# Antibody mutations against a DUF7718 protein

The binder, an antibody Fv, covers a run of strands, the adjoining loops and part of a helix on a DUF7718 domain-containing protein from Chloroflexota. This surface mixes aromatic and aliphatic side chains with charged ones.

Target: MTEREFLIYLDPETRLCRYRHYHVSDGKEITEFRIQLEVLVKGEWYAVVRYDTAHGTPHRDILHPNGEQTKDWFEGYSVADVLTIGQSDIMENWPSYRDRFIKEMKK

Starting design: VH: EVQLQESGAELVRPGTSVKMSCKAAGYTFTDYDIGWVKQRPGHGLEWIGDIDPENGETNYNEKFKGKATLTADTSSSTAYMQLSSLTSEDSALYYCARLQWKTGPIIDYWGQGTLVTVSA VL: DIVMTQSPASLSASVGETVTITCRASENIPFFLTWYQQKQGKSPQLLVYNRNNRAEGVPSRFSGSGSGTQFSLKINSLQPEDFGSYYCQHIDFFSATFGTGTKLEIK

Backbone model:
């Protein structure tokens, strides 16, 4: 069993948005993961969207500054498929997720 | 300064084996994986496999299973690759490379290469 | 297995020109795409990683972009030291694949 943990800046020139990655592998496939988009606001990092395999079923959490969250469950999907879906979602949509979160903080 | 120093050129006959080395310096050897890459003239680069020196775990490109064997000796900070049952297709330049995981799986340093020539 | 195809295979350009090299993946790859530079007779060197992050010491005239199956390396205002070969690479958690290579020559 191999564990890997790493950070990637999505905006390398300004370093205000990053992808946090954690996974467990048995050498043939990913068995667990937790990936999330994080945004730096006034010196603090906030999780904005997360995909993980906690509690056995892959799911997405949409996180808000007020502590509310929405869960979307991926029943019937493999762990690897949801990891790919989540990576693609974060990579394609991180500016929108960032802008939504920052707008909600200003209310 | 990170350095990967590979062993010297090898001239070998078909059907034999060769073992080459990659000595690491300038960093903590067990903190990073060592990968191996084949380069033939006009054929680009092929990933052979990698080894975690801390626990000896390996991943191989399926094409190289049974051809390549990766090992590491932590006491000498040296990784090894053995190629078996050599044919002319194994004539190539072989690089060792450091694979870091802090920013994802990225090769950040390369050795100078070991030239293997398989000749009858 | 993912196949990485680069275009053009070779390219002639003059100092001061801007060039773009492309890399196409046979499958969607969110962001583990890396570019290496190999000068004639030397080992490859890390240039751009995770699509758009420049390696330490790499000049800002190099930039990476793309997503999904199509990625590009742009070199603004070519310098004499930029001539050589360029390779893209995808690494997933179990395997790695290099692109077919692009040779950049002096016109």
């Amino acid at each position: 069993m191999t564990e890997r943990e790493f950070l990637i800046y999505l905006d390398p020139e300004t370093r205000l948005c990053r992808y946090r990655h954690y996974h467990v592998s048995d050498g043939k496939e990913i068995t667990e993961f937790r990936i999330q988009l994080e945004v730096l606001v006034k010196g603090e990092w906030y999780a904005v969207v997360r995909y993980d395999t906690a509690h056995g079923t892959p799911h997405r959490d949409i996180l808000h500054p007020n502590g509310e969250q929405t869960k979307d469950w991926f029943e019937g999907y493999s762990v690897a498929d949801v990891l790919t879906i989540g990576q693609s979602d974060i990579m394609e949509n991180w500016p929108s997720y960032r802008d939504r979160f920052i707008k909600e903080m200003k209310k | 300064e990170v350095q990967l120093q590979e062993s010297g050129a090898e001239l070998v006959r078909p059907g034999t084996s060769v073992k080459m080395s990659c000595k690491a310096a300038g960093y903590t050897f067990t903190d990073y994986d060592i990968g191996w890459v084949k380069q033939r003239p006009g054929h680009g680069l092929e990933w052979i496999g990698d080894i975690d020196p801390e626990n000896g775990e390996t991943n191989y490109n399926e094409k190289f299973k049974g051809k390549a064997t990766l090992t590491a000796d932590t006491s000498s900070s040296t990784a090894y690759m053995q190629l078996s049952s050599l044919t002319s297709e194994d004539s190539a330049l072989y690089y060792c490379a450091r694979l870091q995981w802090k920013t994802g799986p990225i090769i950040d340093y390369w050795g100078q290469g070991t030239l293997v020539t398989v000749s009858a | 297995d993912i196949v990485m195809t680069q275009s053009p295979a070779s390219l002639s350009a003059s100092v001061g020109e801007t060039v773009t090299i492309t890399c196409r993946a046979s499958e969607n790859i969110p962001f583990f795409l890396t570019w290496y530079q190999q000068k004639q007779g030397k080992s490859p060197q890390l240039l751009v990683y995770n699509r758009n992050n420049r390696a330490e010491g790499v000049p800002s005239r190099f930039s990476g972009s793309g997503s999904g199956t199509q990625f590009s390396l742009k070199i603004n205002s070519l310098q004499p030291e930029d001539f050589g070969s360029y390779y893209c690479q995808h690494i997933d958690f179990f395997s790695a694949t290099f692109g077919t290579g692009t040779k950049l020559e002096i016109k």

All structures and binding outcomes here are computed, not measured. HC and LC denote the antibody's heavy and light chains, each numbered sequentially. The parent sequence is the best design so far.

## HC E54S/L99R and LC F32Y/F93L

Problem: HC E54 and L99 make no steady contact, LC F32 touches target F6, and LC F93 meets target F6, H21, H23 and I30. What do these mutations do?

Solution: They are predicted to be tolerated, without gain, so the parent sequence stays. LC Y32 only grazes target I8, and LC L93 keeps target H23 and I30. A new salt bridge between HC D52 and target R4 may offset the lost packing.

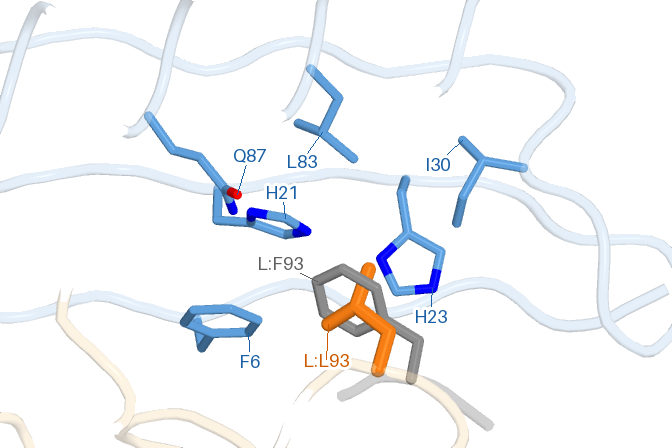
LC F93L near target F6, H21, H23 and I30, with the old side chain gray, the new one orange and target residues blue. Only one of the repeated predictions is pictured each time, with dashes for its possible hydrogen bonds; the text counts only contacts that most of the models share.

## LC F31D/N50V

Problem: LC F31 lies against target I8, Y19, Q87 and M91, and LC N50 against target I8. How do aspartate and valine fare?

Solution: The pair is predicted to weaken binding greatly, and no reliable complex emerges. Placing a charge on this largely nonpolar patch is a plausible cause, though neither mutation is isolated.

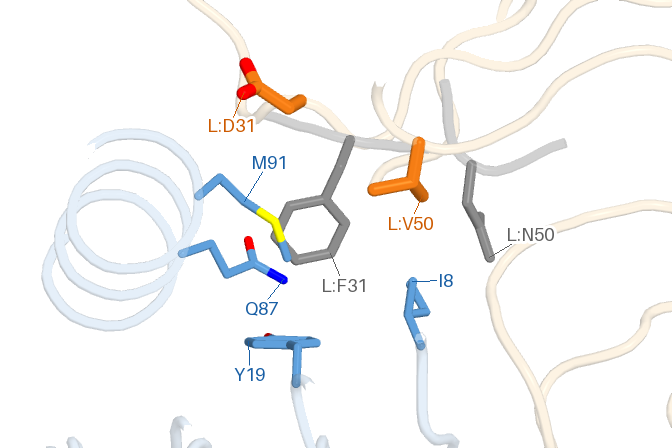
LC F31D/N50V beside target I8, Y19, Q87 and M91.

## HC D52K/T103D and LC I29G/F93L

Problem: HC D52 and LC I29 lack steady contacts, HC T103 brushes target F6, L7 and I8, and LC F93 meets target F6, H21, H23 and I30. What follows?

Solution: Affinity is expected to rise, and this becomes the parent sequence. HC K52 reaches target T2, LC F32 adds target I8, and LC L93 holds target H23 and I30. The extra packing may outweigh a lost backbone hydrogen bond to target L7 and the like charges of HC K52 and target R4. No single mutation can be credited.

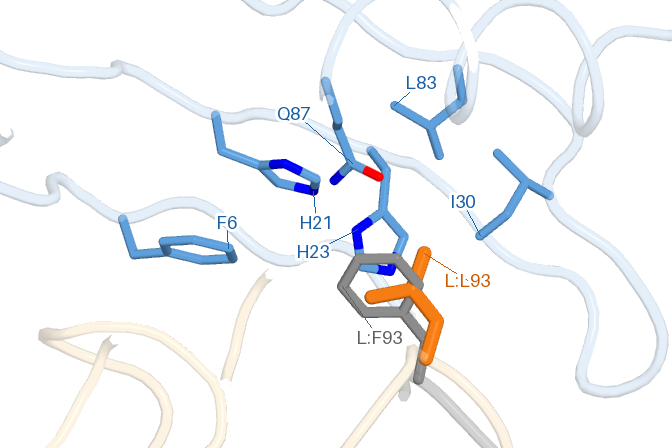
LC F93L among target F6, H21, H23 and I30.

## HC D33Y and LC F32Y/L93F/F94L

Problem: HC D33 forms a salt bridge with target R4. LC F32 touches target F6 and I8, LC L93 target H23 and I30, and LC F94 target S25 and K28 through I30. What if all change?

Solution: The set is predicted to be severely damaging, leaving the binder's placement uncertain. Tyrosine cannot supply the salt bridge, which may contribute.

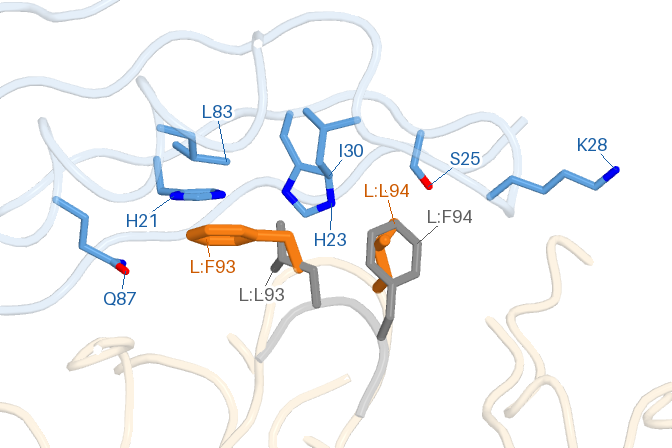
LC L93F/F94L near target H23, S25, K28 and I30.

## LC R54N/F94W

Problem: LC R54 pairs with target E13, while LC F94 rests on target S25 and K28 through I30. What do asparagine and tryptophan bring?

Solution: They are expected to reduce affinity. The salt bridge disappears, and LC W94 retains only target I30, perhaps because its larger ring fits the loop poorly. Either loss could matter.

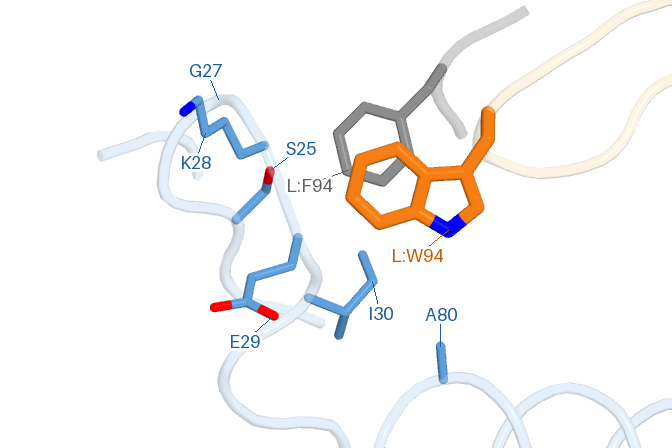
LC F94W beside target S25, G27, K28, E29 and I30.

## HC D103S and LC G29S/F32R/L93I

Problem: HC D103 skims target F6 through I8, and LC G29 skims target S88. LC F32 contacts target F6 and I8, and LC L93 target H23 and I30. How does this combination fare?

Solution: Predicted binding weakens sharply. LC I93 keeps the same partners, but LC R32 leaves target F6 and I8, only grazing target H21 and Q87. Trading a hydrophobic ring for a charge is the likeliest culprit.

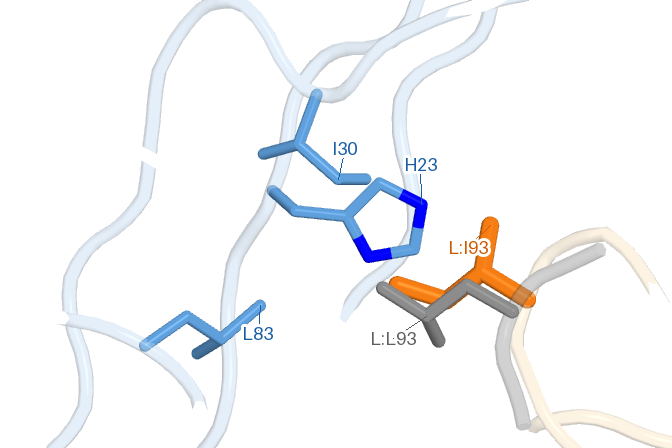
LC L93I near target H23, I30 and L83.

## HC K52N/G104L and LC F32W/F94P

Problem: HC K52 touches target T2 near R4, and HC G104 brushes target F6. LC F32 meets target F6 and I8, and LC F94 the target loop around K28. What happens on replacing them?

Solution: Affinity is expected to fall steeply, with no dependable binding arrangement. Leucine and tryptophan might crowd target F6, while proline removes a broad ring, but the causes cannot be separated.

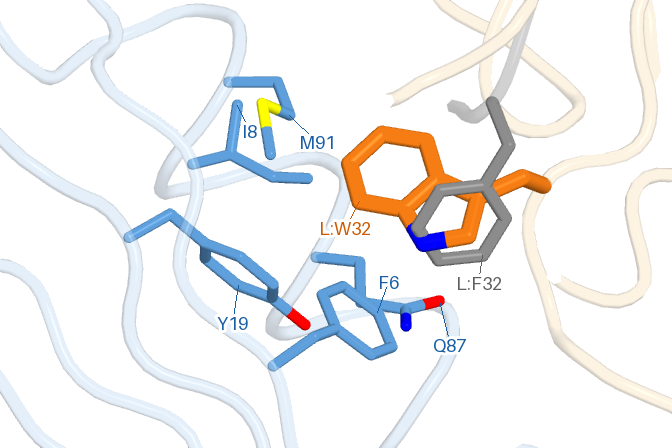
LC F32W beside target F6, I8 and Y19.

## LC P30I

Problem: LC P30 has no steady target contact in the parent sequence. Does isoleucine make a difference?

Solution: It is predicted to strengthen binding and is carried forward. LC I30 makes no steady contact either, and LC F31 loses target I8. Contacts do not explain the gain, though removing proline may let the loop settle differently.

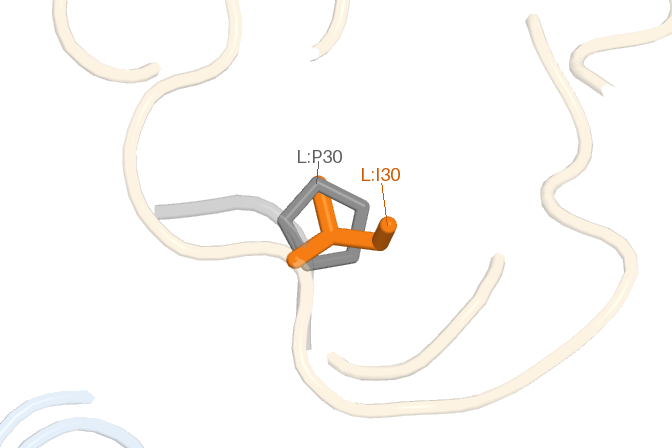
LC P30I, with no target residue close enough to draw.

## LC F32M/N52L

Problem: LC F32 sits against target F6 and I8, and LC N52 against target P12. How do methionine and leucine compare?

Solution: They are predicted to weaken binding. Both keep those partners, but HC W101 loses target H23 while LC F94 gains target G27. A subtle change in fit is possible, though the cause is unclear.

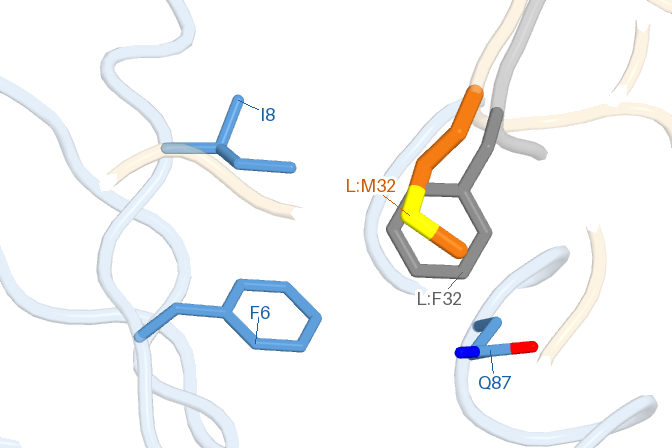
LC F32M near target F6, I8 and Q87.

## LC F31Y

Problem: LC F31 contacts target Y19, Q87 and M91. What does an added hydroxyl do?

Solution: It is predicted to be highly damaging. LC Y31 hydrogen-bonds to target S88 but leaves target Y19, and HC W101 loses target H23. The polar tip may draw the ring out of its hydrophobic seat.

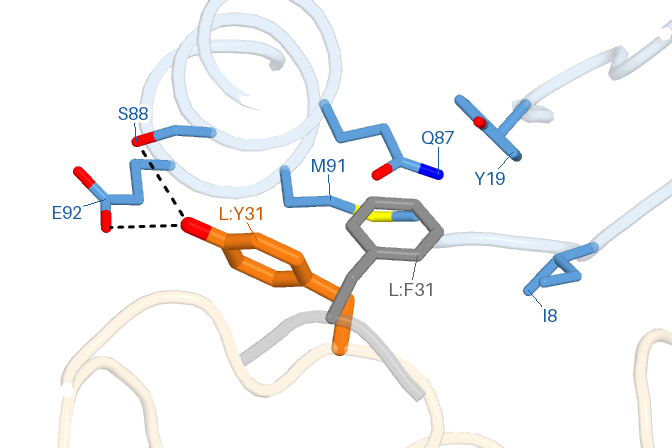
LC F31Y among target Y19, Q87, S88 and M91.

## LC N53Q

Problem: LC N53 hydrogen-bonds to the backbone of target Y9 and touches target P12. What comes of a longer amide?

Solution: Glutamine is expected to reduce affinity. Its own contacts persist, but LC N52 loses target P12, LC R54 loses target E13, and HC W101 loses target H23. The extra length may displace its neighbours.

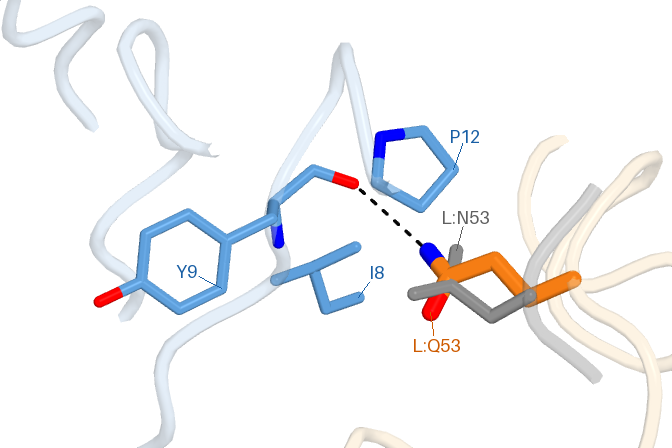
LC N53Q beside target I8, Y9 and P12.

## LC N53W

Problem: How does tryptophan fare in place of LC N53, against target Y9 and P12?

Solution: This too is predicted to weaken binding. LC W53 keeps the backbone hydrogen bond and adds packing with target Y9 and R15, yet LC N52 and R54 again lose their partners. Bulk here seems to cost more than it adds.

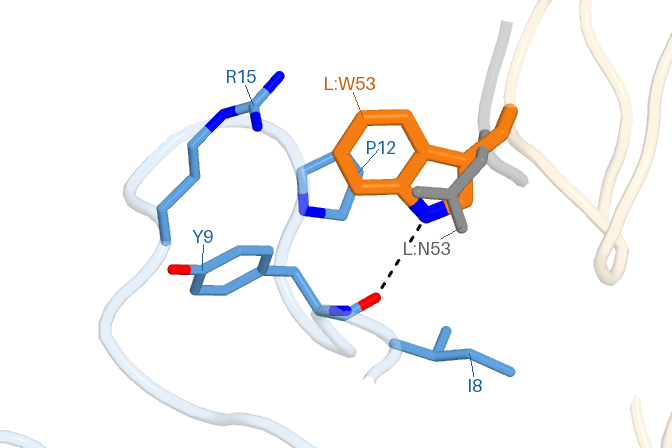
LC N53W near target Y9, P12 and R15.

## HC L99R and LC I91Y

Problem: Neither HC L99 nor LC I91 steadily touches the target. What do arginine and tyrosine change?

Solution: Together they are predicted to be advantageous and enter the parent sequence. Neither makes steady contact, but HC P105 now meets target F6, and HC E57 and LC F94 reach target G27. The pair may act indirectly by positioning the binding loops.

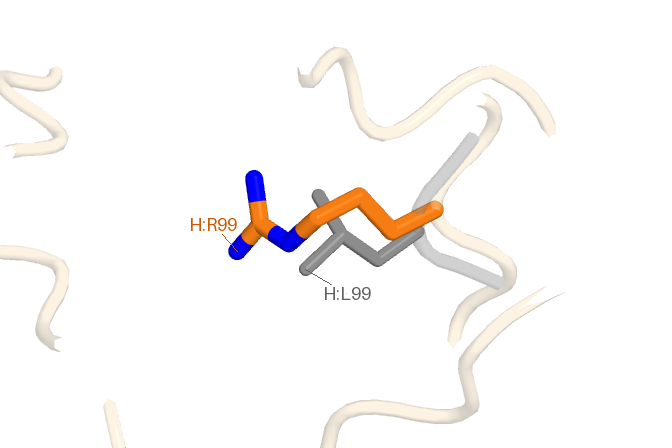
HC L99R, with no target residue within drawing range.

## HC T58E and LC F31D/N53F/R54K

Problem: HC T58 has no steady contact. LC F31 meets target Y19, Q87 and M91, LC N53 target Y9 and P12, and LC R54 target E13. What results from mutating them together?

Solution: A large loss of affinity is expected. LC D31 only grazes target Q87. LC F53 lies against target Y9, P12 and R15 without the hydrogen bond, and LC K54 forms no salt bridge despite its charge. These losses probably compound.

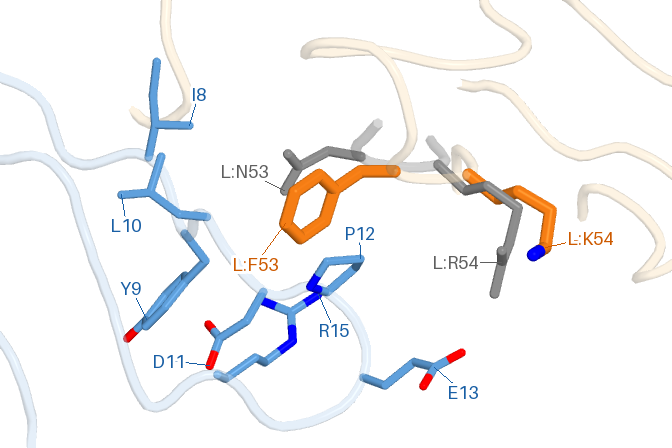
LC N53F/R54K near target Y9, P12, E13 and R15.

## HC K52N and LC L93Q

Problem: HC K52 touches target T2 close to the like-charged R4, and LC L93 contacts target H23 and I30. How do amides serve here?

Solution: They are predicted to weaken binding. HC N52 only brushes target T2 and R4, while LC Q93 hydrogen-bonds to target H23 and S25. Packing on target F6, Y19 and I30 diminishes, and the new polar bonds apparently fail to compensate.

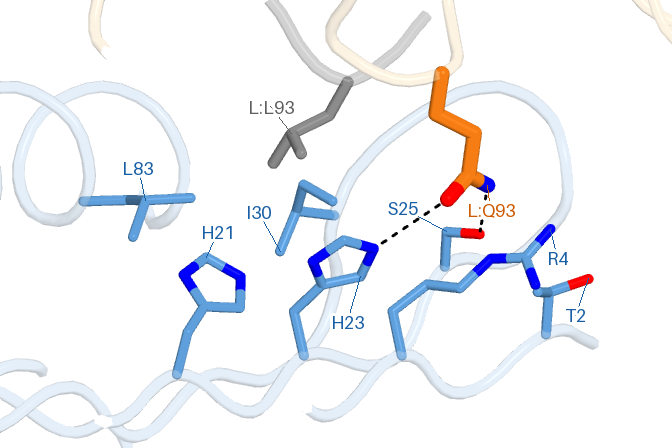
LC L93Q among target H23, S25 and I30.

## What the target wants

The best design carries HC D52K/L99R/T103D and LC I29G/P30I/I91Y/F93L, and is predicted to bind far better than the start.

Final design: VH: EVQLQESGAELVRPGTSVKMSCKAAGYTFTDYDIGWVKQRPGHGLEWIGDIKPENGETNYNEKFKGKATLTADTSSSTAYMQLSSLTSEDSALYYCARRQWKDGPIIDYWGQGTLVTVSA VL: DIVMTQSPASLSASVGETVTITCRASENGIFFLTWYQQKQGKSPQLLVYNRNNRAEGVPSRFSGSGSGTQFSLKINSLQPEDFGSYYCQHYDLFSATFGTGTKLEIK

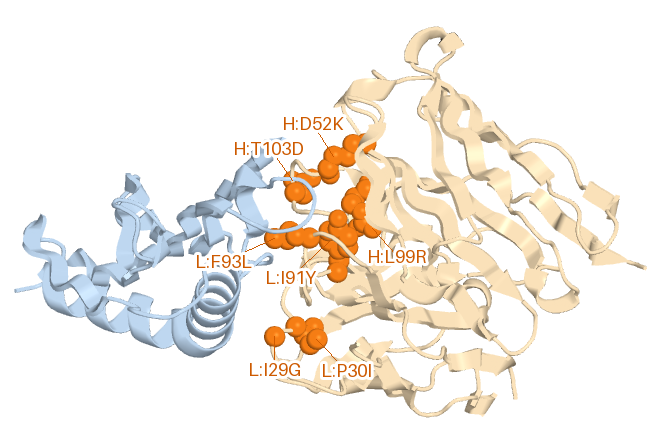
The whole final complex, with the target pale blue, the binder pale orange and changed side chains as orange spheres.

The predictions favor hydrophobic coverage at the centre: LC F31 against target Y19 and M91, HC W101 and LC F32 around target F6, and LC L93 and F94 over target I30. Of these, phenylalanine at LC 31 has the clearest support, since even tyrosine fares badly.

At the edges, they favor a compact asparagine at LC 53 and keeping the salt bridges from HC D33 to target R4 and LC R54 to target E13, although these bridging residues are only mutated in combination. Positions without steady contact, such as LC 30, can also improve predicted binding.

They disfavor charge at LC 31 or 32, extra bulk at LC 53, and hydrogen bonds gained at the expense of hydrophobic packing.